# Side-chain substitutions in an antibody Fv against a DUF2158 protein

The target was a DUF2158 domain-containing protein from Noviherbaspirillum, possibly just one domain of it: MASVITHHSVRIVTLEPGDTVATQGLPGDIILEDIGRGWITHFIDEDGTVESYEDPFDTYNKALGSAKAAAEYQASGE

The starting binder was an antibody Fv: VH: EVQLQQSGAELVRPGASVKLSCTASGFSSSSRGMHWVKQRPEQGLEWIGRIDLYSGETRYAPKFQDKATITADTSSNTAYLQLSSLTSEDTAVYYCTRYAMINFIIDVYWGQGTTLTVSS VL: DIQMTQTTSSLSASLGDRVTISCRASQDISNGLNWYQQKPDGTVKLLIYYALLLASGVPSRFSGSGSGTDYSLTISNLEQEDIATYFCQQYDSLPRTFGGGTKLEIK

Structure prediction before any mutation:
């Protein structure tokens, strides 16, 4: 049930209630999760390791913008 | 410490070529692109193009495709901007720029600028 | 090419004021917009990315807003160090393009 967009060849996945990073994420994904007090981001590297930005964004649009900027950060060669 | 250091000011004659450099230090290898920007007082800021420092792939703004050549030396983390057939219109300050991500927050770093003066 | 327009080329304000600088794109850029500050000595730093987000180390008195084609930078509680020229830049499509800049002076 997660929604997925692709920005500069990076999947940005928005979790819905009941979704998890483990069930919805693929290597290279950026994952957006609503934790009730805001939106956090998870980054999945090539080997499947997850790193998370633990300071929540107060709106979805800010979290999405951060994810898009991160995708652009990586995109110049891919 | 993240830094972009550009080569020094250049005074050159019309018709010549010049090669400007930008050396990066402290950036993650995930930050691949180096961009070049031209600034003139009356024309403002213009994006010239970019290079992927690791693959060498380049993209140029259409107006600079026949003027500029962007190259890189991956062993020294240095990008170069070569400008050919110089005219007075090439007199400007040239900046390199590069994205960084620090604590998952994006920043864009700019070099100090290189002044190019084309004069007879 | 996407044209970026800052219709106000210069503006004067007093210390402590709130100022708003506008930027318009010739087509929808989907918040793919940065705001830069260029100091009189030529040094440039990023203030806002994705139209809305503060870059690292930027004071919260800077904020970005807008969507589609219309975007703004707001500086609250204006300080002396805010004397600079402010540029918008779109990065939604290539070539990346800049607004003409708005020079801010303190009267």
């Amino acid at each position: 049930m997660a929604s997925v967009i692709t920005h500069h060849s990076v999947r940005i996945v928005t979790l819905e209630p009941g979704d998890t990073v483990a069930t919805q994420g693929l290597p290279g994904d950026i994952i957006l999760e609503d934790i009730g007090r805001g939106w956090i981001t998870h980054f999945i590297d090539e080997d499947g390791t997850v790193e998370s930005y633990e300071d929540p964004f107060d709106t979805y649009n800010k979290a999405l913008g951060s994810a898009k900027a991160a995708a652009e950060y990586q995109a110049s060669g891919e | 410490e993240v830094q972009l250091q550009q080569s020094g000011a250049e005074l050159v004659r019309p018709g010549a070529s010049v090669k400007l450099s930008c050396t990066a230090s402290g950036f993650s290898s995930s930050s691949r692109g180096m961009h070049w920007v031209k600034q003139r007082p009356e024309q403002g800021l213009e994006w010239i193009g970019r290079i992927d420092l690791y693959s060498g792939e380049t993209r140029y703004a259409p107006k600079f495709q026949d003027k500029a050549t962007i190259t890189a030396d991956t062993s020294s983390n240095t990008a170069y901007l070569q400008l050919s057939s110089l005219t007075s219109e090439d007199t400007a300050v040239y900046y390199c720029t590069r994205y960084a991500m620090i604590n998952f927050i994006i920043d864009v770093y700019w070099g100090q600028g290189t002044t190019l003066t084309v004069s007879s | 090419d996407i044209q970026m327009t800052q219709t106000t080329s210069s503006l004067s304000a007093s210390l402590g004021d709130r100022v708003t600088i506008s930027c318009r794109a010739s087509q929808d850029i989907s918040n793919g917009l940065n705001w830069y500050q260029q100091k009189p000595d030529g040094t440039v730093k990023l203030l806002i990315y994705y139209a809305l987000l503060l870059a690292s180390g930027v004071p919260s008195r800077f904020s970005g807003s807008g969507s589609g084609t219309d975007y703004s930078l707001t500086i609250s509680n204006l300080e002396q160090e805010d004397i600079a020229t402010y540029f918008c830049q779109q990065y939604d499509s290539l070539p990346r393009t800049f607004g003409g800049g708005t020079k801010l002076e303190i009267k």

The site ran along the target's helical residues from Asn61 to Ser76, out to Gly77 and Glu78, and across to Phe57 in a loop and Phe43 and Tyr53 in strands. Residues marked VH or VL belong to the binder, numbered sequentially along each chain, and unmarked contact partners belong to the target.

All structures and binding effects here are model predictions, and experiments might show otherwise. Each design was compared with the parent sequence, meaning the best one up to that point.

## 1. VL Leu53 to Tyr

VL Leu53, in CDR-L2, packed against Phe57, Lys62, Gly65 and Ser66. With Tyr there, the binder was predicted to underperform the parent sequence, which was kept. No reliable pose emerged. A large, rigid ring may not fit where leucine nestled against the helix.

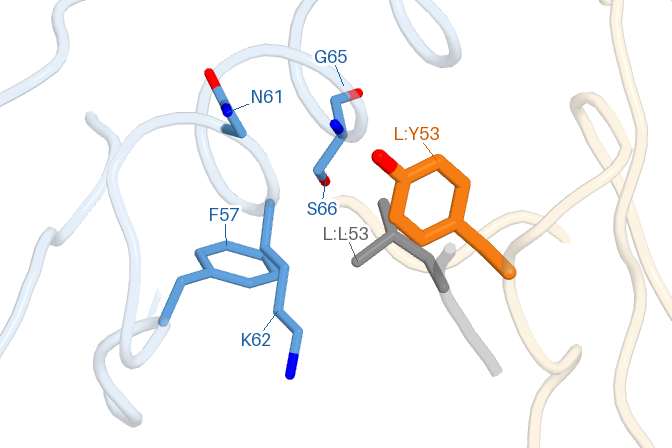
VL Leu53 to Tyr near Phe57, Lys62, Gly65 and Ser66, with the old side chain gray, the new one orange and target residues blue. Only one of the repeated predictions is pictured each time, with dashes for its possible hydrogen bonds; the description keeps to bonds found in a majority of the models.

## 2. VH Asp52 to Tyr

VH Asp52, in CDR-H2, only grazed Ser76 and Gly77. The predicted outcome of substituting Tyr was a loss of binding, so Asp stayed. The complex could not be placed with confidence, perhaps because there was little room for a ring.

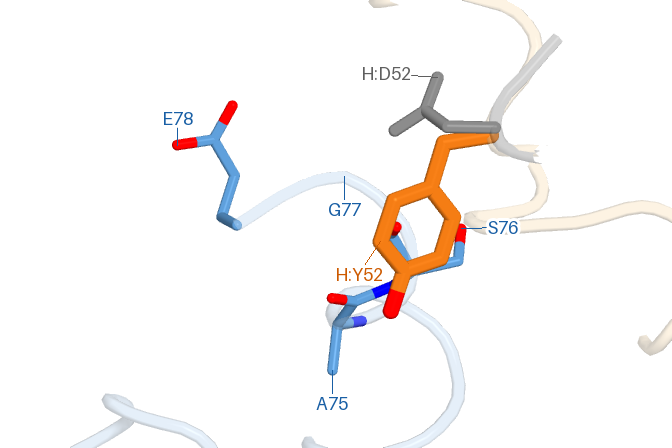
VH Asp52 to Tyr, laid onto the earlier pose, near Ser76, Gly77 and Glu78.

## 3. VH Ser28 to Gly

VH Ser28, in CDR-H1, brushed Tyr73 and was changed to Gly. What followed for modelled binding was essentially no net effect, and the parent sequence stood. Gly made no lasting contact, while VL Arg96 gained a hydrogen bond to the Glu78 backbone. The serine side chain probably contributed little.

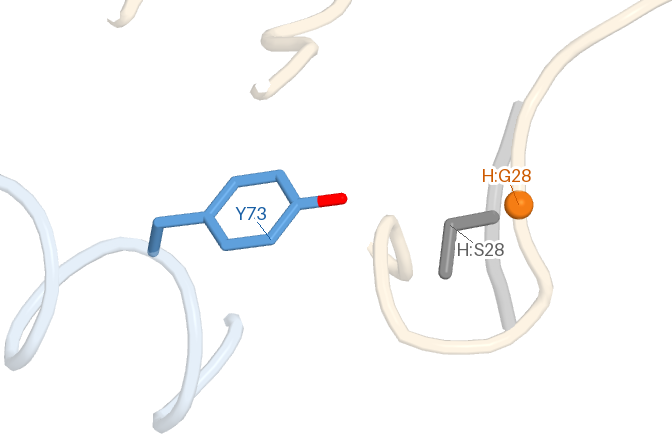
VH Ser28 to Gly beside Tyr73.

## 4. VL Tyr49 to Pro

VL Tyr49, a framework residue, rested on Ala69. Its Pro variant and the parent sequence were predicted to bind about equally, and Tyr was retained. Pro had no stable contact, the pose shifted, and VL Leu53 left Gly65. The ring's contact seemed dispensable in this setting.

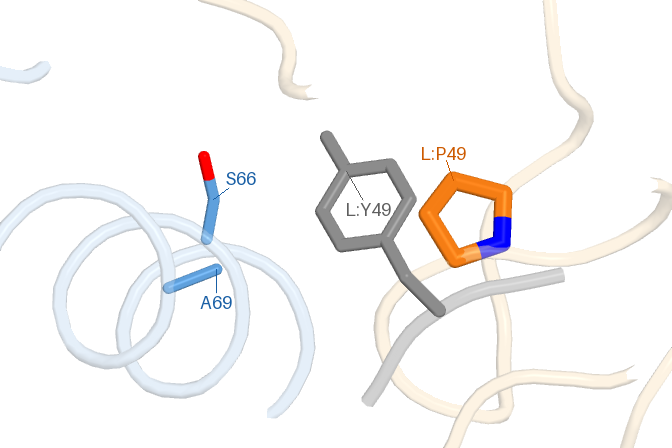
VL Tyr49 to Pro near Ser66 and Ala69.

## 5. VL Tyr50 to Ile

VL Tyr50, in CDR-L2, lay against Gly65 and Lys68. The expected effect of substituting Ile was much weaker binding, and it was dropped. No dependable pose was found. Glycine leaves a flat patch on a helix, which a ring plausibly covers better than a short, branched side chain.

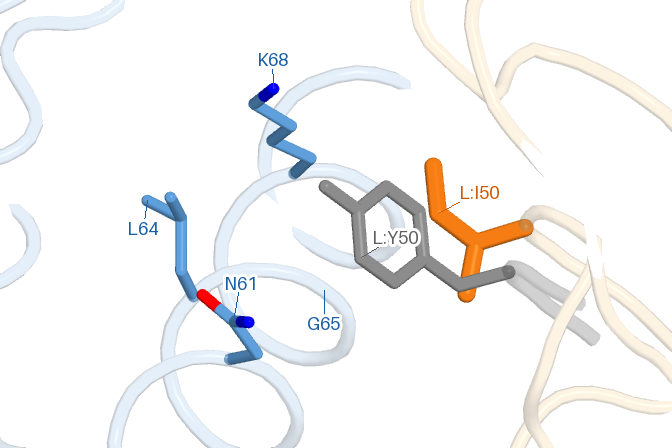
VL Tyr50 to Ile near Asn61, Gly65 and Lys68.

## 6. VH Ala100 to Arg

VH Ala100, in CDR-H3, made only marginal contact with Tyr73. The Arg variant was predicted to be a far better binder and became the parent sequence.

Arg itself still only skimmed Tyr73, but the pose moved. Glu78 gained a backbone-to-backbone hydrogen bond with VH Arg32, a hydrogen bond with VH His35 and packing from VH Tyr99. VH Ser31 stopped packing on Tyr73, and VL Leu53 on Gly65. The benefit was probably indirect, through a repositioning that engaged the target's acidic tail.

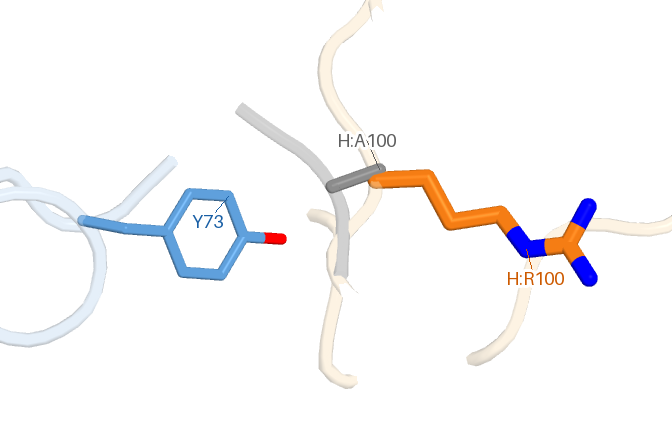
VH Ala100 to Arg beside Tyr73.

## 7. VL Gly32 to Arg

VL Gly32, in CDR-L1, had no steady contact with the target. Carrying Arg instead, the binder outperformed the parent sequence in the predictions and replaced it.

The new side chain formed a salt bridge with Glu72, to which VL Tyr50 now also hydrogen-bonded. Meanwhile, VH Arg32 moved its backbone hydrogen bond from Glu78 to Gly77. Arginine's length and positive charge likely let it reach a carboxylate that glycine could not.

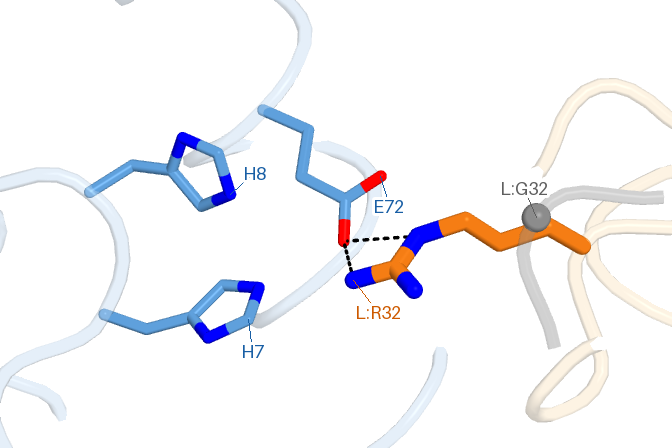
VL Gly32 to Arg near Glu72, His7 and His8.

## 8. VH Arg50 to Ala

VH Arg50, in CDR-H2, packed on Glu78 and formed a salt bridge with it. The computed outcome of trimming it to Ala was a loss of binding, so Arg remained.

Ala kept no regular contact. VL Leu52 left Lys62 and VL Leu53 left Phe57, though VH Phe104 gained a backbone hydrogen bond to Ser66. Removing a positive partner for the acidic tail was the likeliest cost.

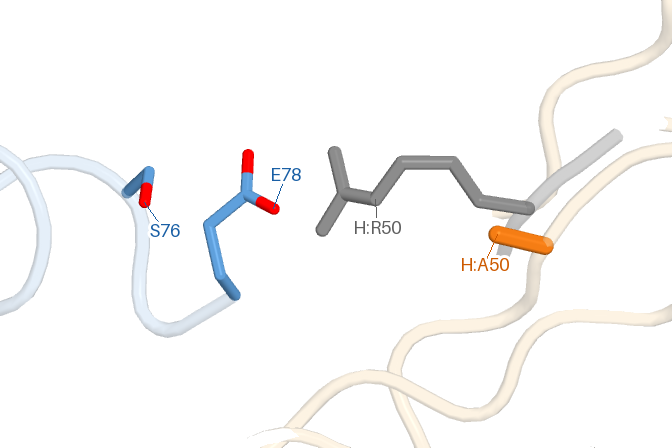
VH Arg50 to Ala near Ser76 and Glu78.

## 9. VH Met101 to Arg

VH Met101, in CDR-H3, packed on Ala70 and Tyr73, with a backbone hydrogen bond to the latter. It was changed to Arg. Severe impairment of predicted binding followed, and Met was kept. No trustworthy pose resulted, suggesting that this largely nonpolar patch could not accommodate a bulky charged group.

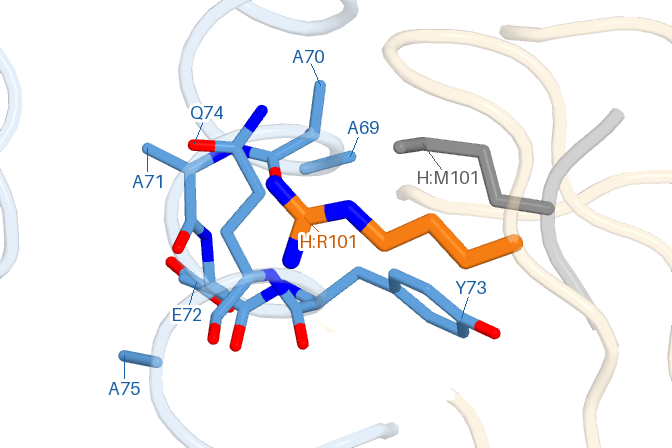
VH Met101 to Arg, laid onto the earlier pose, near Ala69, Ala70 and Tyr73.

## 10. VL Tyr50 to Asp

By now VL Tyr50 covered Gly65, Lys68 and Ala69 and hydrogen-bonded to Glu72. Against the parent sequence, the Asp variant was predicted to bind far more weakly and was discarded. Its pose was uncertain. Asp might repel Glu72, but uncharged Ile had also fared badly, so loss of the ring was the simpler shared explanation.

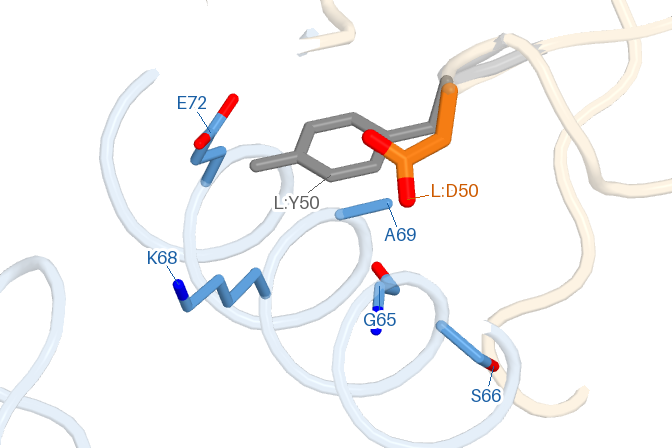
VL Tyr50 to Asp, laid onto the earlier pose, near Gly65, Lys68, Ala69 and Glu72.

## 11. VH Tyr99 to Asp

VH Tyr99, in CDR-H3, packed against Tyr73 and Glu78. The expected effect of substituting Asp was weaker binding, leaving the parent sequence in place.

Asp hardly reached Tyr73. VH Ile106 gained packing there, but the VH Arg32 bond to Gly77 and the VL Leu52 contact with Lys62 disappeared. Asp probably offered too little surface, and an unwelcome charge near Glu78.

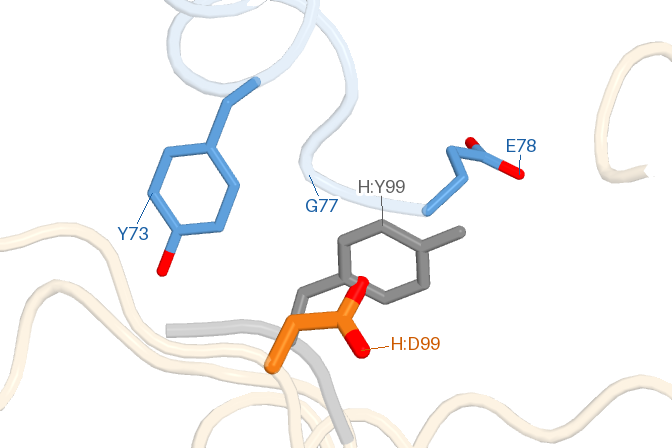
VH Tyr99 to Asp near Tyr73, Gly77 and Glu78.

## 12. VH Ser31 to Tyr

VH Ser31, in CDR-H1, made a backbone hydrogen bond with Tyr73. The Tyr variant was modelled as a far worse binder and was not carried forward.

The new residue lost that bond and merely grazed Gly77. VH Ile106 gained packing on Tyr73, while VL Leu52 left Lys62. The extra bulk may have kept the loop from sitting close to Tyr73.

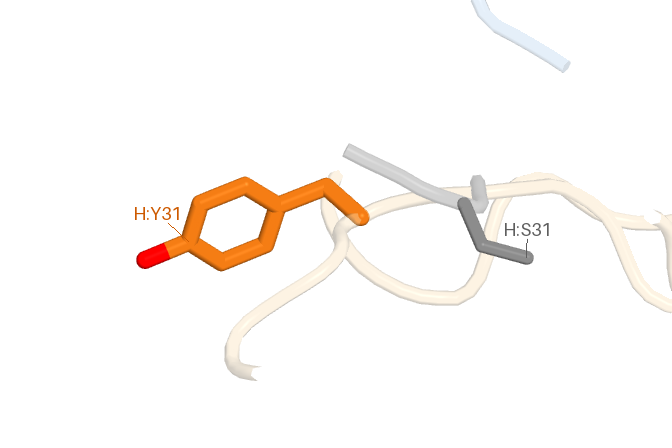
VH Ser31 to Tyr, with the old binder laid onto the new pose and no target residue near enough to draw.

## 13. VH Phe104 to Glu

VH Phe104, in CDR-H3, packed on Phe43. With Glu there, the binder was predicted to underperform the parent sequence, so Phe stayed.

Glu nevertheless hydrogen-bonded to Thr41 and Ser66 and packed on Thr41, Phe43, Tyr53 and Phe57. Elsewhere, VL Leu52 left Lys62 and VL Leu53 left Phe57. Stripping water from a carboxylate among aromatic rings probably cost more than the new bonds repaid.

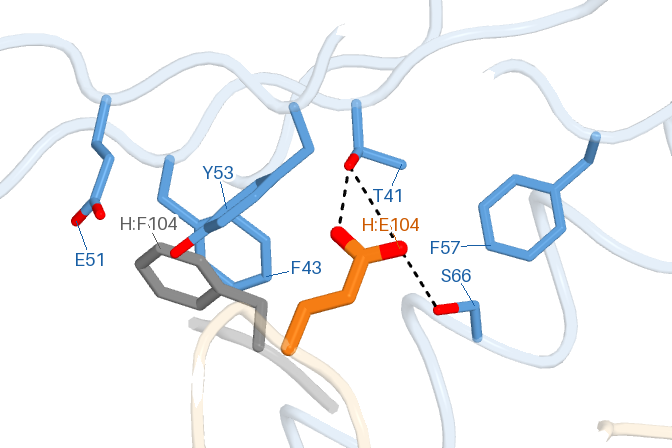
VH Phe104 to Glu among Thr41, Phe43, Tyr53, Phe57 and Ser66.

## 14. VL Asn31 to Asp

VL Asn31, in CDR-L1, had no persistent target contact. The predicted outcome of substituting Asp was improved binding, and this design became the parent sequence.

Asp made no steady contact either, although VH Phe104 gained a backbone hydrogen bond to Ser66 and VL Leu53 packed on Gly65 again. The contacts did not explain how the substitution helped.

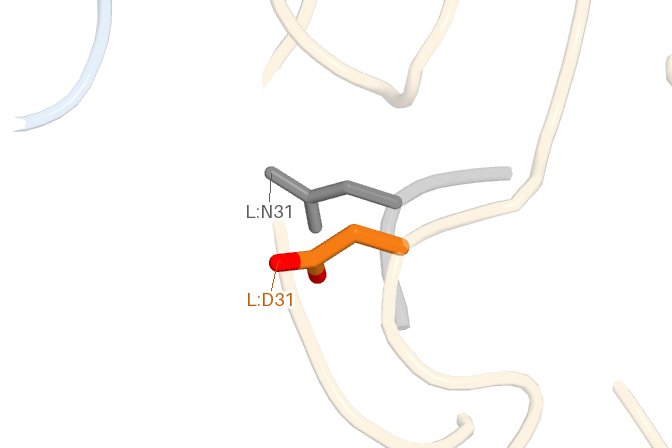
VL Asn31 to Asp, with no target residue near enough to draw.

## 15. VL Leu53 to Gln

VL Leu53, again touching Phe57, Lys62, Gly65 and Ser66, was changed to Gln. Predicted binding was greatly impaired, and Leu was retained.

Gln held no stable contact and the pose shifted. VL Tyr91 picked up Tyr73, but VH Ser30 lost its hydrogen bond to that residue and VH Arg32 let go of Gly77. Together with the Tyr result, this suggested a need for a compact, nonpolar side chain.

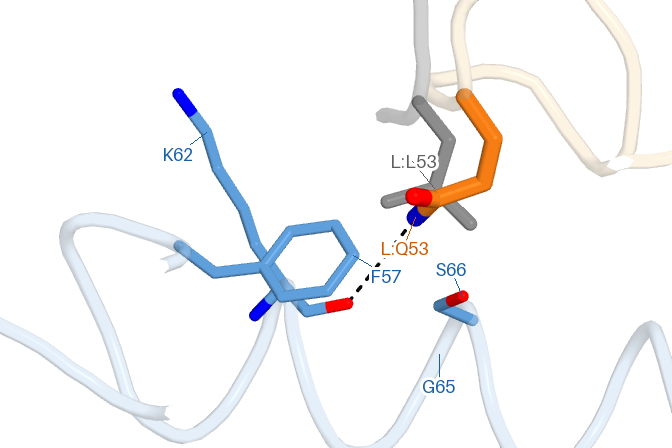
VL Leu53 to Gln near Phe57, Lys62, Gly65 and Ser66.

## 16. VH Arg32 to His

VH Arg32, in CDR-H1, packed on Gly77 and shared a backbone-to-backbone hydrogen bond with it. The His variant was predicted to bind much more weakly than the parent sequence and was set aside.

His preserved both interactions, but VH Met101 lost its backbone bond to Tyr73 and VL Leu53 left Phe57. The local contacts could not account for so large a drop, though losing positive charge near the acidic tail may have contributed.

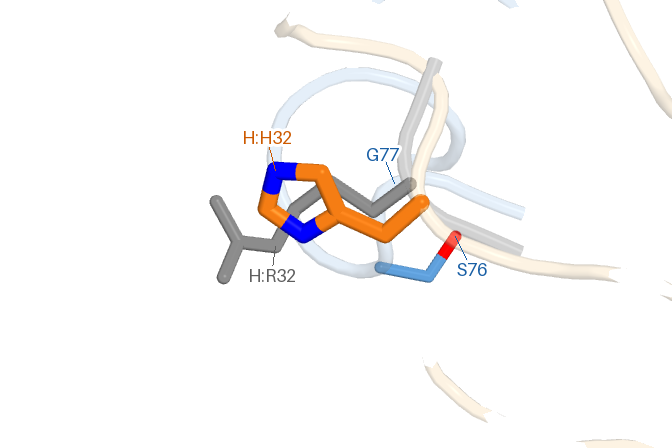
VH Arg32 to His near Ser76 and Gly77.

## The resulting design and what the target wants

Design 14 was the best overall, combining VH Ala100 to Arg, VL Gly32 to Arg and VL Asn31 to Asp. It had a confidently modelled interface and was predicted to bind far better than the starting Fv.

Its sequence was: VH: EVQLQQSGAELVRPGASVKLSCTASGFSSSSRGMHWVKQRPEQGLEWIGRIDLYSGETRYAPKFQDKATITADTSSNTAYLQLSSLTSEDTAVYYCTRYRMINFIIDVYWGQGTTLTVSS VL: DIQMTQTTSSLSASLGDRVTISCRASQDISDRLNWYQQKPDGTVKLLIYYALLLASGVPSRFSGSGSGTDYSLTISNLEQEDIATYFCQQYDSLPRTFGGGTKLEIK

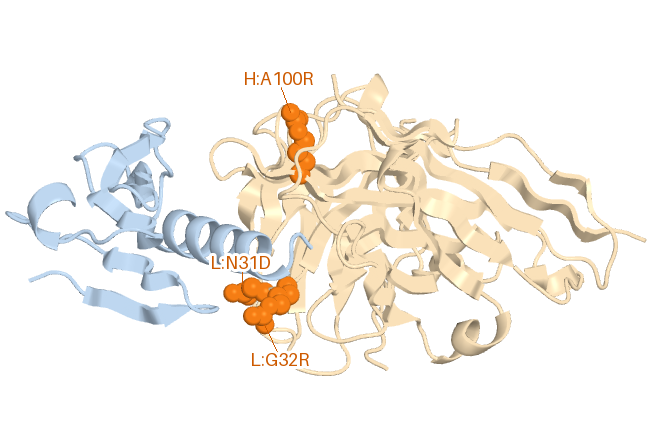
The final complex, with the target pale blue, the binder pale orange and side chains that differ from the start as orange spheres.

The predictions favored close, largely nonpolar packing along the target's helical face: leucine at VL 53 against Phe57 and Gly65, tyrosine at VL 50 over Gly65 to Glu72, and methionine at VH 101 on Ala70 and Tyr73. They also favored aromatic rings at VH 99, against Tyr73, and VH 104, against Phe43 and Tyr53, with a small serine at VH 31 beside Tyr73.

Around that core, they favored arginine near the acidic residues, at VL 32 for Glu72 and at VH 32 and VH 50 for the tail from Ser76 to Glu78. Arginine at VH 100 and aspartate at VL 31 appeared to help indirectly, while VH 28 and VL 49 tolerated the substitutions tried.

The predictions argued against charged or polar replacements in the packed core, against removing the VL Tyr50 ring, and against bulky rings at VH 31, VH 52 and VL 53.